# Shaping a helical minibinder against a ferredoxin-type domain

Our starting design was a 74-residue minibinder that laid two helices against a eukaryotic 2Fe-2S ferredoxin-type domain-containing protein. Every structure here was modelled, and every binding outcome was predicted from those models rather than measured.

The target: MHGHLKKPKKGEELHVTFITKEGDQHTYEVAEGDSLLDIAQANNLDMEGACGGSCACSTCHVIVDPEFYDEIPEPSDDENDMLDLAFGLTETSRLGCQVYMDKKLDGLRVALPAMTRNLQVGDFNKN

The starting binder: GLSPKERRAARGRIIWEMVLADQKYNGNLKDLYEFVREHGGALSEREIRQHERMIYEEYMRRYRELERMLAAVN

Here is the predicted structure of the unmutated complex.
């Protein structure tokens, strides 16, 4: 066993796309049962996962394409508690460590939080 | 009018577009600063701030459009 990702069996490959905070899209071929956190870390995406996937932090926060959101099993109470601490929470937010690739999620897209600060118009009107 | 399911889907789509707009804003700033770094001195400090303002105004124009669409769905 190498690393923490499973190898997909021929003909059973699933695809997931991560959209970075700068809008770059990265699509990976993955196996059923891989978590989004593990996929992101294995591919060196900027996802912290400070608690190592133990659902004890919100640093693996992802925003799920609404087309797929209802296909993901509902979050546990522990996940909901941690999501409440996430900056930039949306109606389709999940913790990446709690979302596992499944056949119904083939083609899933998730966006990494942009951490956009609301710049005031005054920040640019000094000129 | 929209059914409850259709309303939820429309809201979700708009919110997703807001997330993508935030990301595009970040990407446009990243592209500007990479250009500045790679072509040192090609833009004055004033020109850089002018480009930043243009990028922010484009972002805010799109974001306000999405806010209006979201209000119309609610």
């Amino acid at each position: 066993m190498h690393g923490h990702l499973k190898k997909p069996k021929k003909g059973e490959e699933l695809h997931v796309t991560f959209i970075t905070k700068e809008g770059d899209q990265h699509t990976y071929e993955v196996a059923e049962g891989d978590s989004l956190l593990d996929i992101a870390q294995a591919n060196n995406l900027d996802m912290e996962g400070a608690c190592g996937g133990s659902c004890a932090c919100s640093t693996c926060h992802v925003i799920v394409d609404p087309e797929f959101y209802d296909e993901i099993p509902e979050p546990s109470d522990d996940e909901n508690d941690m999501l409440d601490l996430a900056f930039g929470l949306t109606e389709t937010s999940r913790l990446g460590c709690q979302v596992y690739m499944d056949k119904k999620l083939d083609g899933l897209r998730v966006a990494l939080p942009a951490m956009t600060r609301n710049l005031q118009v005054g920040d640019f009107n000094k000129n | 009018g929209l059914s409850p399911k259709e309303r939820r889907a429309a809201r979700g789509r708009i919110i997703w577009e807001m997330v993508l707009a935030d990301q595009k804003y970040n990407g446009n700033l990243k592209d500007l600063y990479e250009f500045v770094r790679e072509h040192g001195g090609a833009l004055s400090e004033r020109e850089i701030r002018q480009h930043e303002r243009m990028i922010y105004e484009e972002y805010m124009r799109r974001y306000r459009e999405l806010e209006r669409m979201l209000a119309a769905v609610n």

Let us walk along the binder's first helix. Arg11 formed a salt bridge with target Glu91, while Trp16 and Val19 rested on the target's strands around Ile63. Further along, binder Gln23 and Asn26 hydrogen-bonded to the target's backbone, and Lys30 paired with target Asp24. On the second helix, Glu52, Arg53 and Tyr56 gathered around target Phe124.

Each step introduced mutations into the best binder so far, which we will call the parent.

## 1. D22P and R49E

What D22P and R49E produced was far weaker predicted binding. Binder Asp22 had only grazed target Ala114 and Thr116, and Arg49, on the second helix, had brushed target Asn127, yet the variant could not be placed reliably. Proline may have disrupted the first helix, although its effect cannot be separated from the charge reversal. We kept the starting design.

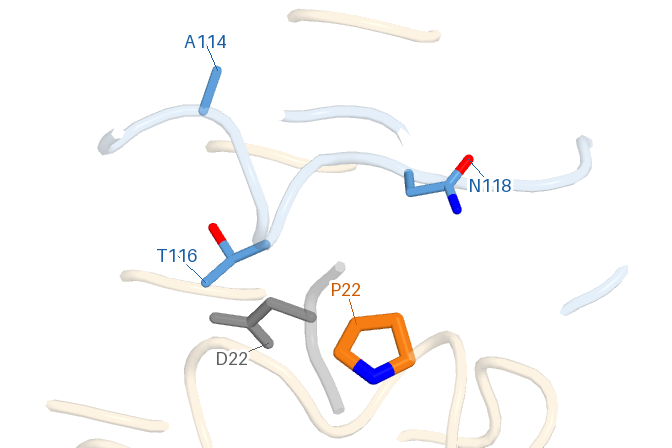
D22P, with the old side chain in gray, the new one in orange, and target Ala114, Thr116 and Asn118 in blue. Each close-up shows one of several predicted models, with close polar atoms joined by dashes; the discussion ignores those that don't recur across predictions.

## 2. V19L and N26L

With V19L and N26L, modelled binding suffered badly. Binder Val19 had rested on target Ile63, while Asn26 had bonded to the backbone of target Lys21 and touched Glu22 beside it. A leucine side chain cannot make that hydrogen bond, which may be part of why no convincing pose emerged. Both mutations were dropped.

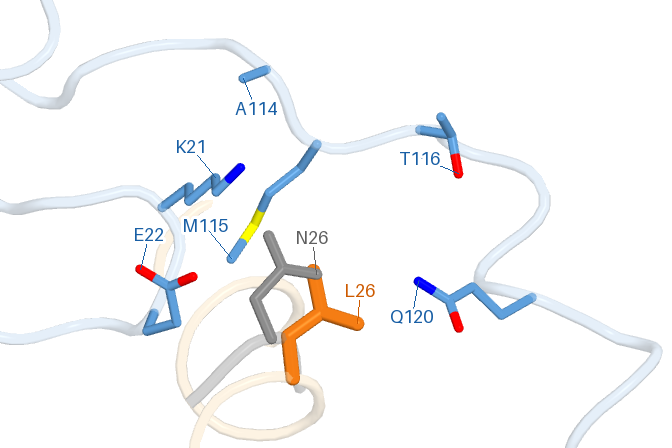
N26L, shown with target Lys21, Glu22 and Ala114.

## 3. W16R

For W16R, the direction of predicted binding was steeply downward. Binder Trp16 had covered target Ile19, Ile63 through Pro66, and Arg109 through Ala111. With arginine, the binder found no dependable seat. Presumably a flexible, charged chain could not replace a broad ring on this largely nonpolar patch. The tryptophan stayed.

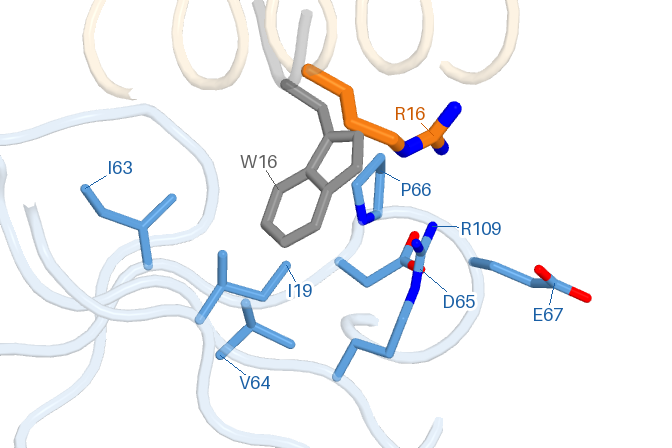
W16R laid onto the parent's pose, among target Ile19, Ile63, Pro66 and Arg109.

## 4. Y59T

The computed binding call for Y59T was essentially no change. Tyr59, on the binder's second helix, had only skimmed target Thr116, and threonine made no lasting contact. Elsewhere, binder Gln23 stopped packing against target Ile19, binder Tyr25 left target Leu119, and binder Arg53 lost its bond to the backbone of target Phe124. Those contacts apparently mattered little, but without a gain the parent remained.

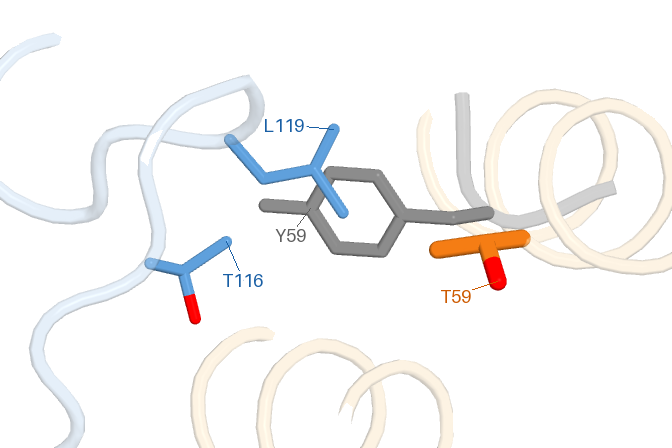
Y59T, shown with target Thr116 and Leu119.

## 5. V19Y and Y56W

The predicted consequence of V19Y and Y56W for complex formation was a large loss. Binder Val19 had sat on target Ile63, and Tyr56 had lain against target Leu119, Val121 and Phe124 while bonding to that leucine's backbone. Both replacements were bulkier, so either could have crowded the interface, but there was no trustworthy pose to check. Neither was kept.

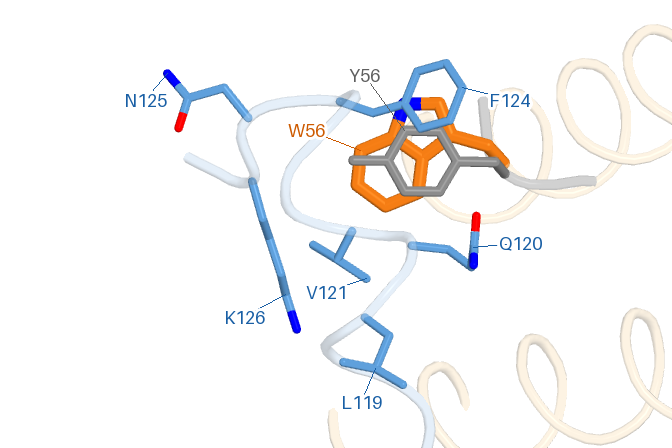
Y56W, shown with target Leu119, Val121 and Phe124.

## 6. D22F and Y56V

What D22F and Y56V produced was tighter predicted binding, and the pair entered the parent. Where aspartate had hardly reached the target, binder Phe22 now pressed against target Ala114 and Phe124. Binder Val56 held none of the tyrosine's contacts.

The pose shifted as well. Binder Leu20 met target Ile19, binder Gln23 let go of that residue, and binder Tyr25 left target Leu119. A ring on a nonpolar patch is a plausible source of the gain, though neither mutation was tried alone.

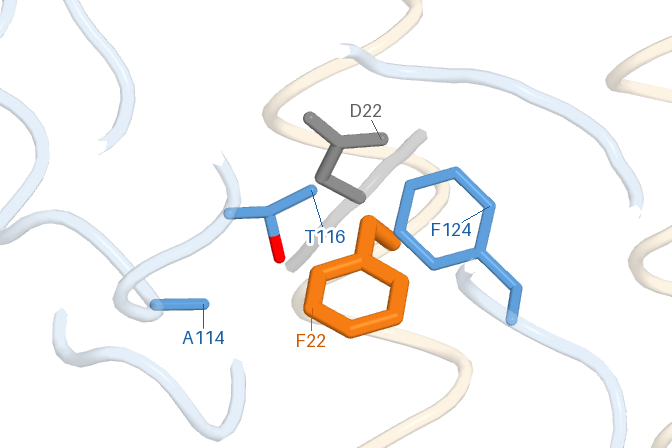
D22F, shown with target Ala114, Thr116 and Phe124.

## 7. N26Q

With N26Q, predicted binding suffered severely. Binder Asn26 had hydrogen-bonded to the backbone of target Lys21, and glutamine, the same amide on a chain one carbon longer, did likewise. The contacts therefore did not explain the loss. We kept asparagine.

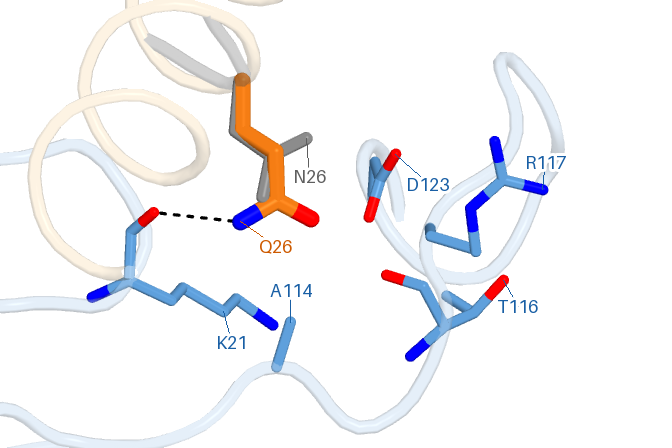
N26Q, with the parent laid onto the new pose, beside target Lys21, Ala114 and Thr116.

## 8. G12L

For G12L, the direction of predicted binding was upward, and this variant became the parent. Gly12, on the binder's first helix, had scarcely touched target Pro66 and Glu91. Leucine settled against both of those loop residues and their neighbour Thr92, probably filling space that glycine had left empty. Leucine also favors a helix more than glycine does.

Nearby, binder Arg8 gained a salt bridge to target Asp70, and binder Arg13 paired with target Asp65 and leaned on Pro66. Binder Leu20 lost touch with target Ile19.

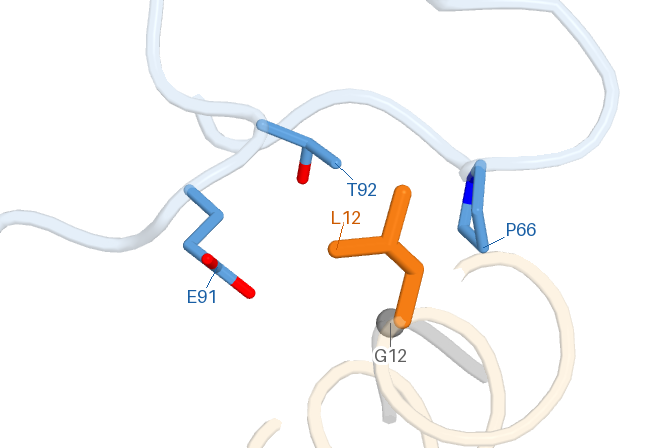
G12L, shown with target Pro66, Glu91 and Thr92.

## 9. L12R and Q23D

The computed binding call for L12R and Q23D was a heavy loss. Binder Arg12 kept leucine's packing and added salt bridges to target Asp70 and Glu91, while binder Arg8 lost its own bridge and Leu20 regained target Ile19. In this parent, binder Gln23 had bonded to the backbone of target Ile19, Thr20 and Leu112; aspartate kept only the packing against target Lys21.

Unlike an amide, a carboxylate cannot donate hydrogen bonds, and that cost may have outweighed the new charge pairs. Both mutations were discarded.

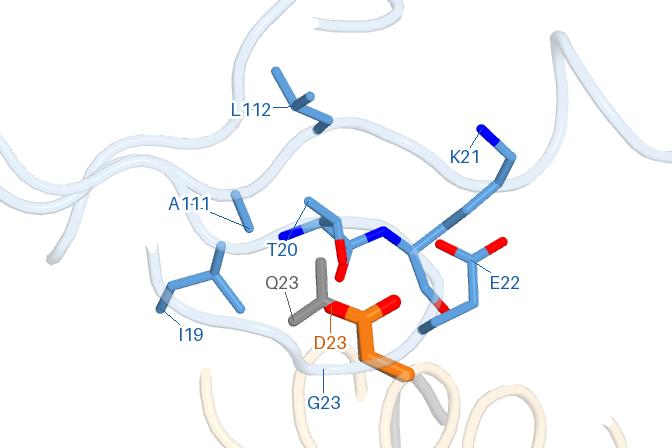
Q23D, shown with target Ile19, Thr20, Lys21 and Leu112.

## 10. Q23W and M60F

The modelled consequence of Q23W and M60F for complex formation was a large loss. Binder Gln23 had been tucked against the target's backbone at Ile19, Thr20 and Leu112, and Met60, on the second helix, had touched target Phe124. The variant had no credible placement. Tryptophan may have been too large for the amide's site, though Phe60 could have contributed. The parent stood.

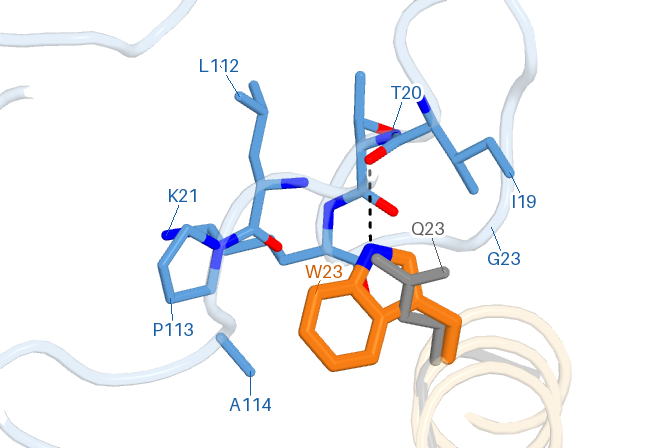
Q23W, shown with target Thr20, Lys21, Leu112 and Pro113.

## 11. W16M and V56W

What W16M and V56W produced was much weaker predicted binding. Binder Trp16 had spanned the target's strands, and Val56 had by now come to rest on target Phe124. The variant's position was uncertain. Methionine is hydrophobic but lacks a wide, flat face, and tryptophan at 56 had also featured in the loss at step 5, so either could have been responsible. We kept neither.

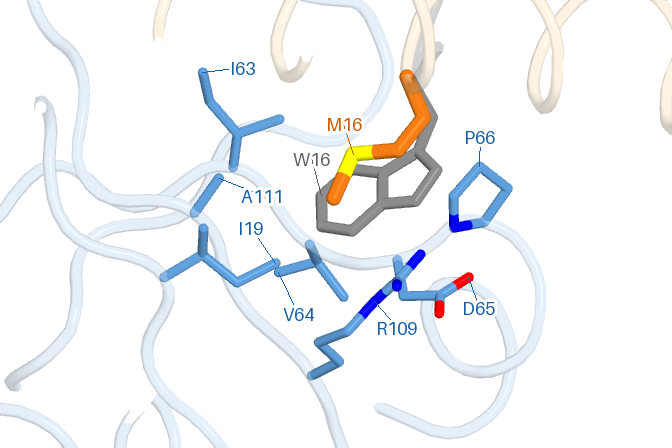
W16M, shown with target Ile19, Ile63, Pro66 and Ala111.

## 12. Q23N and V56Y

With Q23N and V56Y, predicted binding improved, and both were carried forward. Binder Asn23 kept the backbone bonds to target Thr20 and Leu112 and the packing against Lys21, giving up the bond to target Ile19. The restored binder Tyr56 made no persistent contact, whereas valine had touched target Phe124.

Binder Leu20, Phe22 and Asn26 gained packing against target Ile19, Met115 and Ala114, respectively, while binder Lys30 lost its bridge to target Asp24. Perhaps the shorter amide let the helix nestle closer, but the credit belongs to the pair.

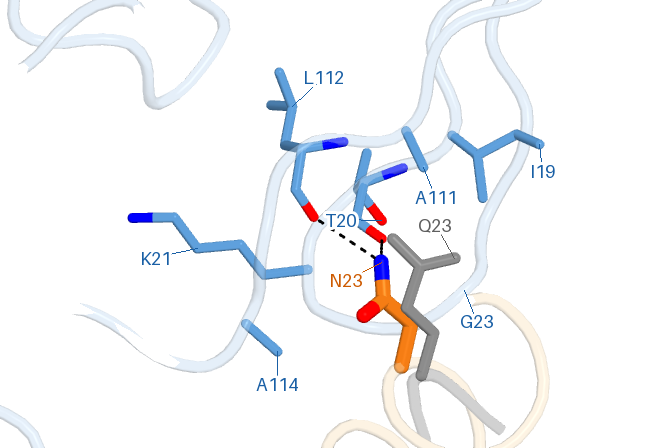
Q23N, shown with target Ile19, Thr20, Lys21 and Leu112.

## 13. W16H and N26S

For W16H and N26S, predicted binding went sharply downward. Binder Trp16 had covered the patch around target Ile63, and Asn26 had bonded to the backbone of target Lys21 while touching target Ala114. Both replacements were smaller, and no reliable pose remained, plausibly because histidine covered too little or serine reached too short. The parent was unchanged.

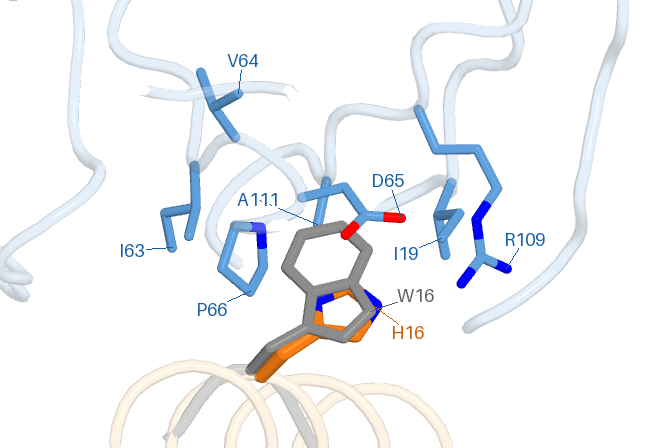
W16H laid onto the parent's pose, among target Ile19, Ile63, Pro66 and Arg109.

## 14. R8L

The computed binding call for R8L was a large loss. Binder Arg8 had formed a salt bridge with Asp70 on a target helix, and with leucine the complex could not be modelled with confidence. The starting design had lacked this bridge, but the parent seemed to have come to rely on it. Arginine stayed.

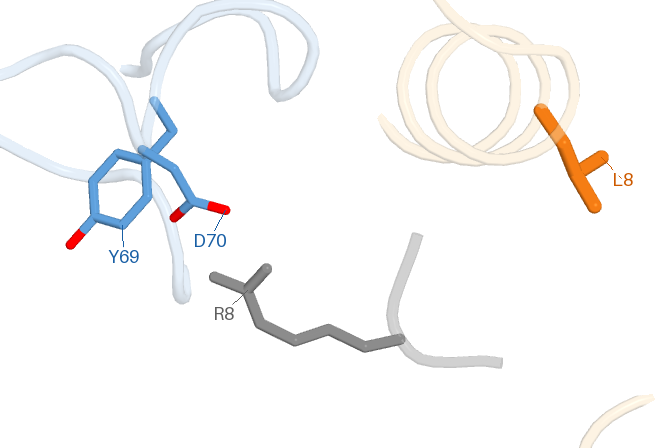
R8L laid onto the parent's pose, beside target Tyr69 and Asp70.

## 15. R11M and L20K

The predicted consequence of R11M and L20K for complex formation was a severe loss. Binder Arg11 had paired with target Glu91, whereas methionine found no stable partner. Binder Lys20 still lay against target Ile19, as leucine had, but brought a charge to a nonpolar contact.

The pose moved, separating binder Arg8 from target Asp70 and binder Asn26 from target Lys21 and Ala114. Either mutation might have unseated the helix, and neither was retained.

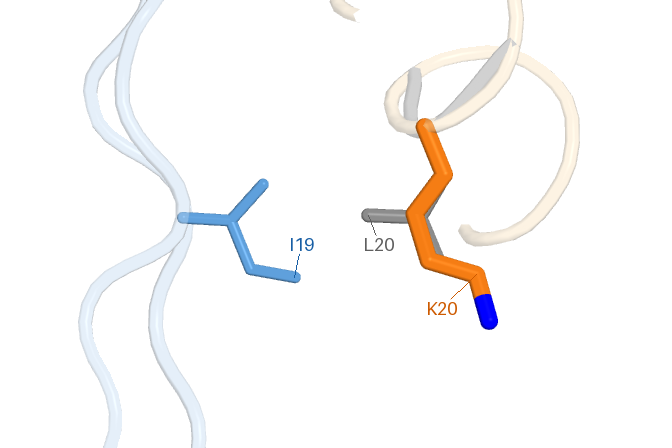
L20K, with the parent laid onto the new pose, beside target Ile19.

## 16. F22L and N23E

What F22L and N23E produced was weaker predicted binding, though the drop was milder than the earlier ones. Binder Phe22 had reached target Ala114, Met115 and Phe124, and leucine held none of them. Binder Glu23 still touched target Lys21 but lost asparagine's backbone bonds, echoing aspartate in step 9. Binder Asn26 also left target Ala114, and binder Lys30 lost a bridge to target Glu22. Ring and amide may both have mattered, and the parent kept them.

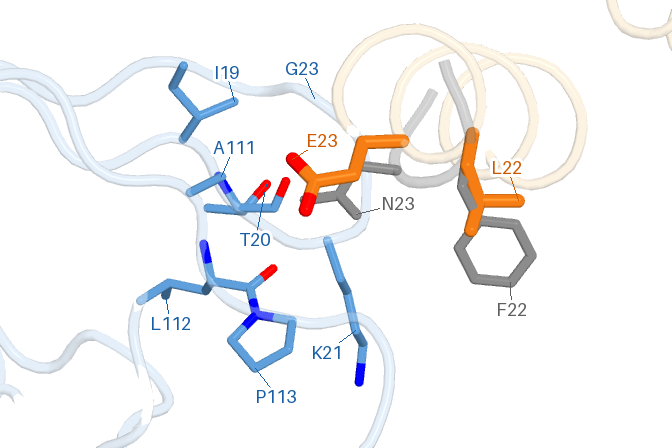
F22L and N23E, shown with target Thr20, Lys21, Leu112 and Pro113.

## The resulting design

The best design overall came from step 12: GLSPKERRAARLRIIWEMVLAFNKYNGNLKDLYEFVREHGGALSEREIRQHERMIYEEYMRRYRELERMLAAVN

It differed from the start by G12L, D22F and Q23N, since position 56 had returned to tyrosine. Its predicted binding was far better than the starting design's, and its confidently modelled interface ran along the first helix.

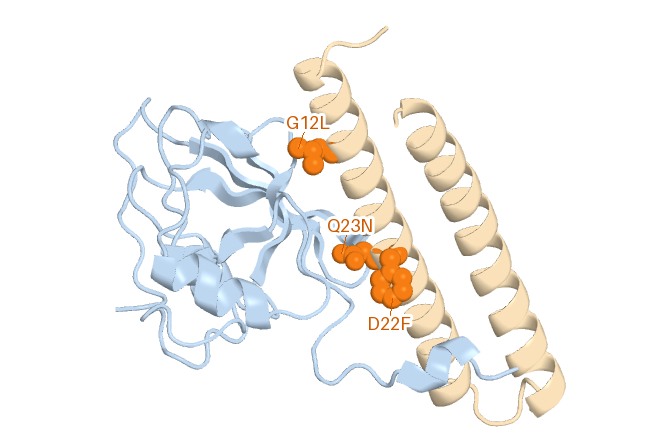
The whole final complex, with the target in pale blue, the binder in pale orange, and side chains that differ from the start as orange spheres.

## What this target wants from a binder

The predictions favored one helix with well-fitted hydrophobic anchors: tryptophan at binder position 16 over the target's strands, leucine at 12 against target Pro66, Glu91 and Thr92, and phenylalanine at 22 against target Ala114, Met115 and Phe124. Binder Val19 and Leu20 filled in between.

They also favored short amides at binder positions 23 and 26 for bonding to the target's backbone, and arginines at 8, 11 and 13 facing target Asp70, Glu91 and Asp65. Single mutations supported the choices at 8, 12, 16 and 26; the rest relied on paired mutations or contacts alone.

The models argued against replacing binder Trp16, Asn26 or Arg8. Less certainly, they disfavored acidic or bulky residues at 23, proline at 22, larger residues at 19 and tryptophan at 56. Extra salt bridges did not rescue predicted binding when the backbone hydrogen bonds from position 23 were lost.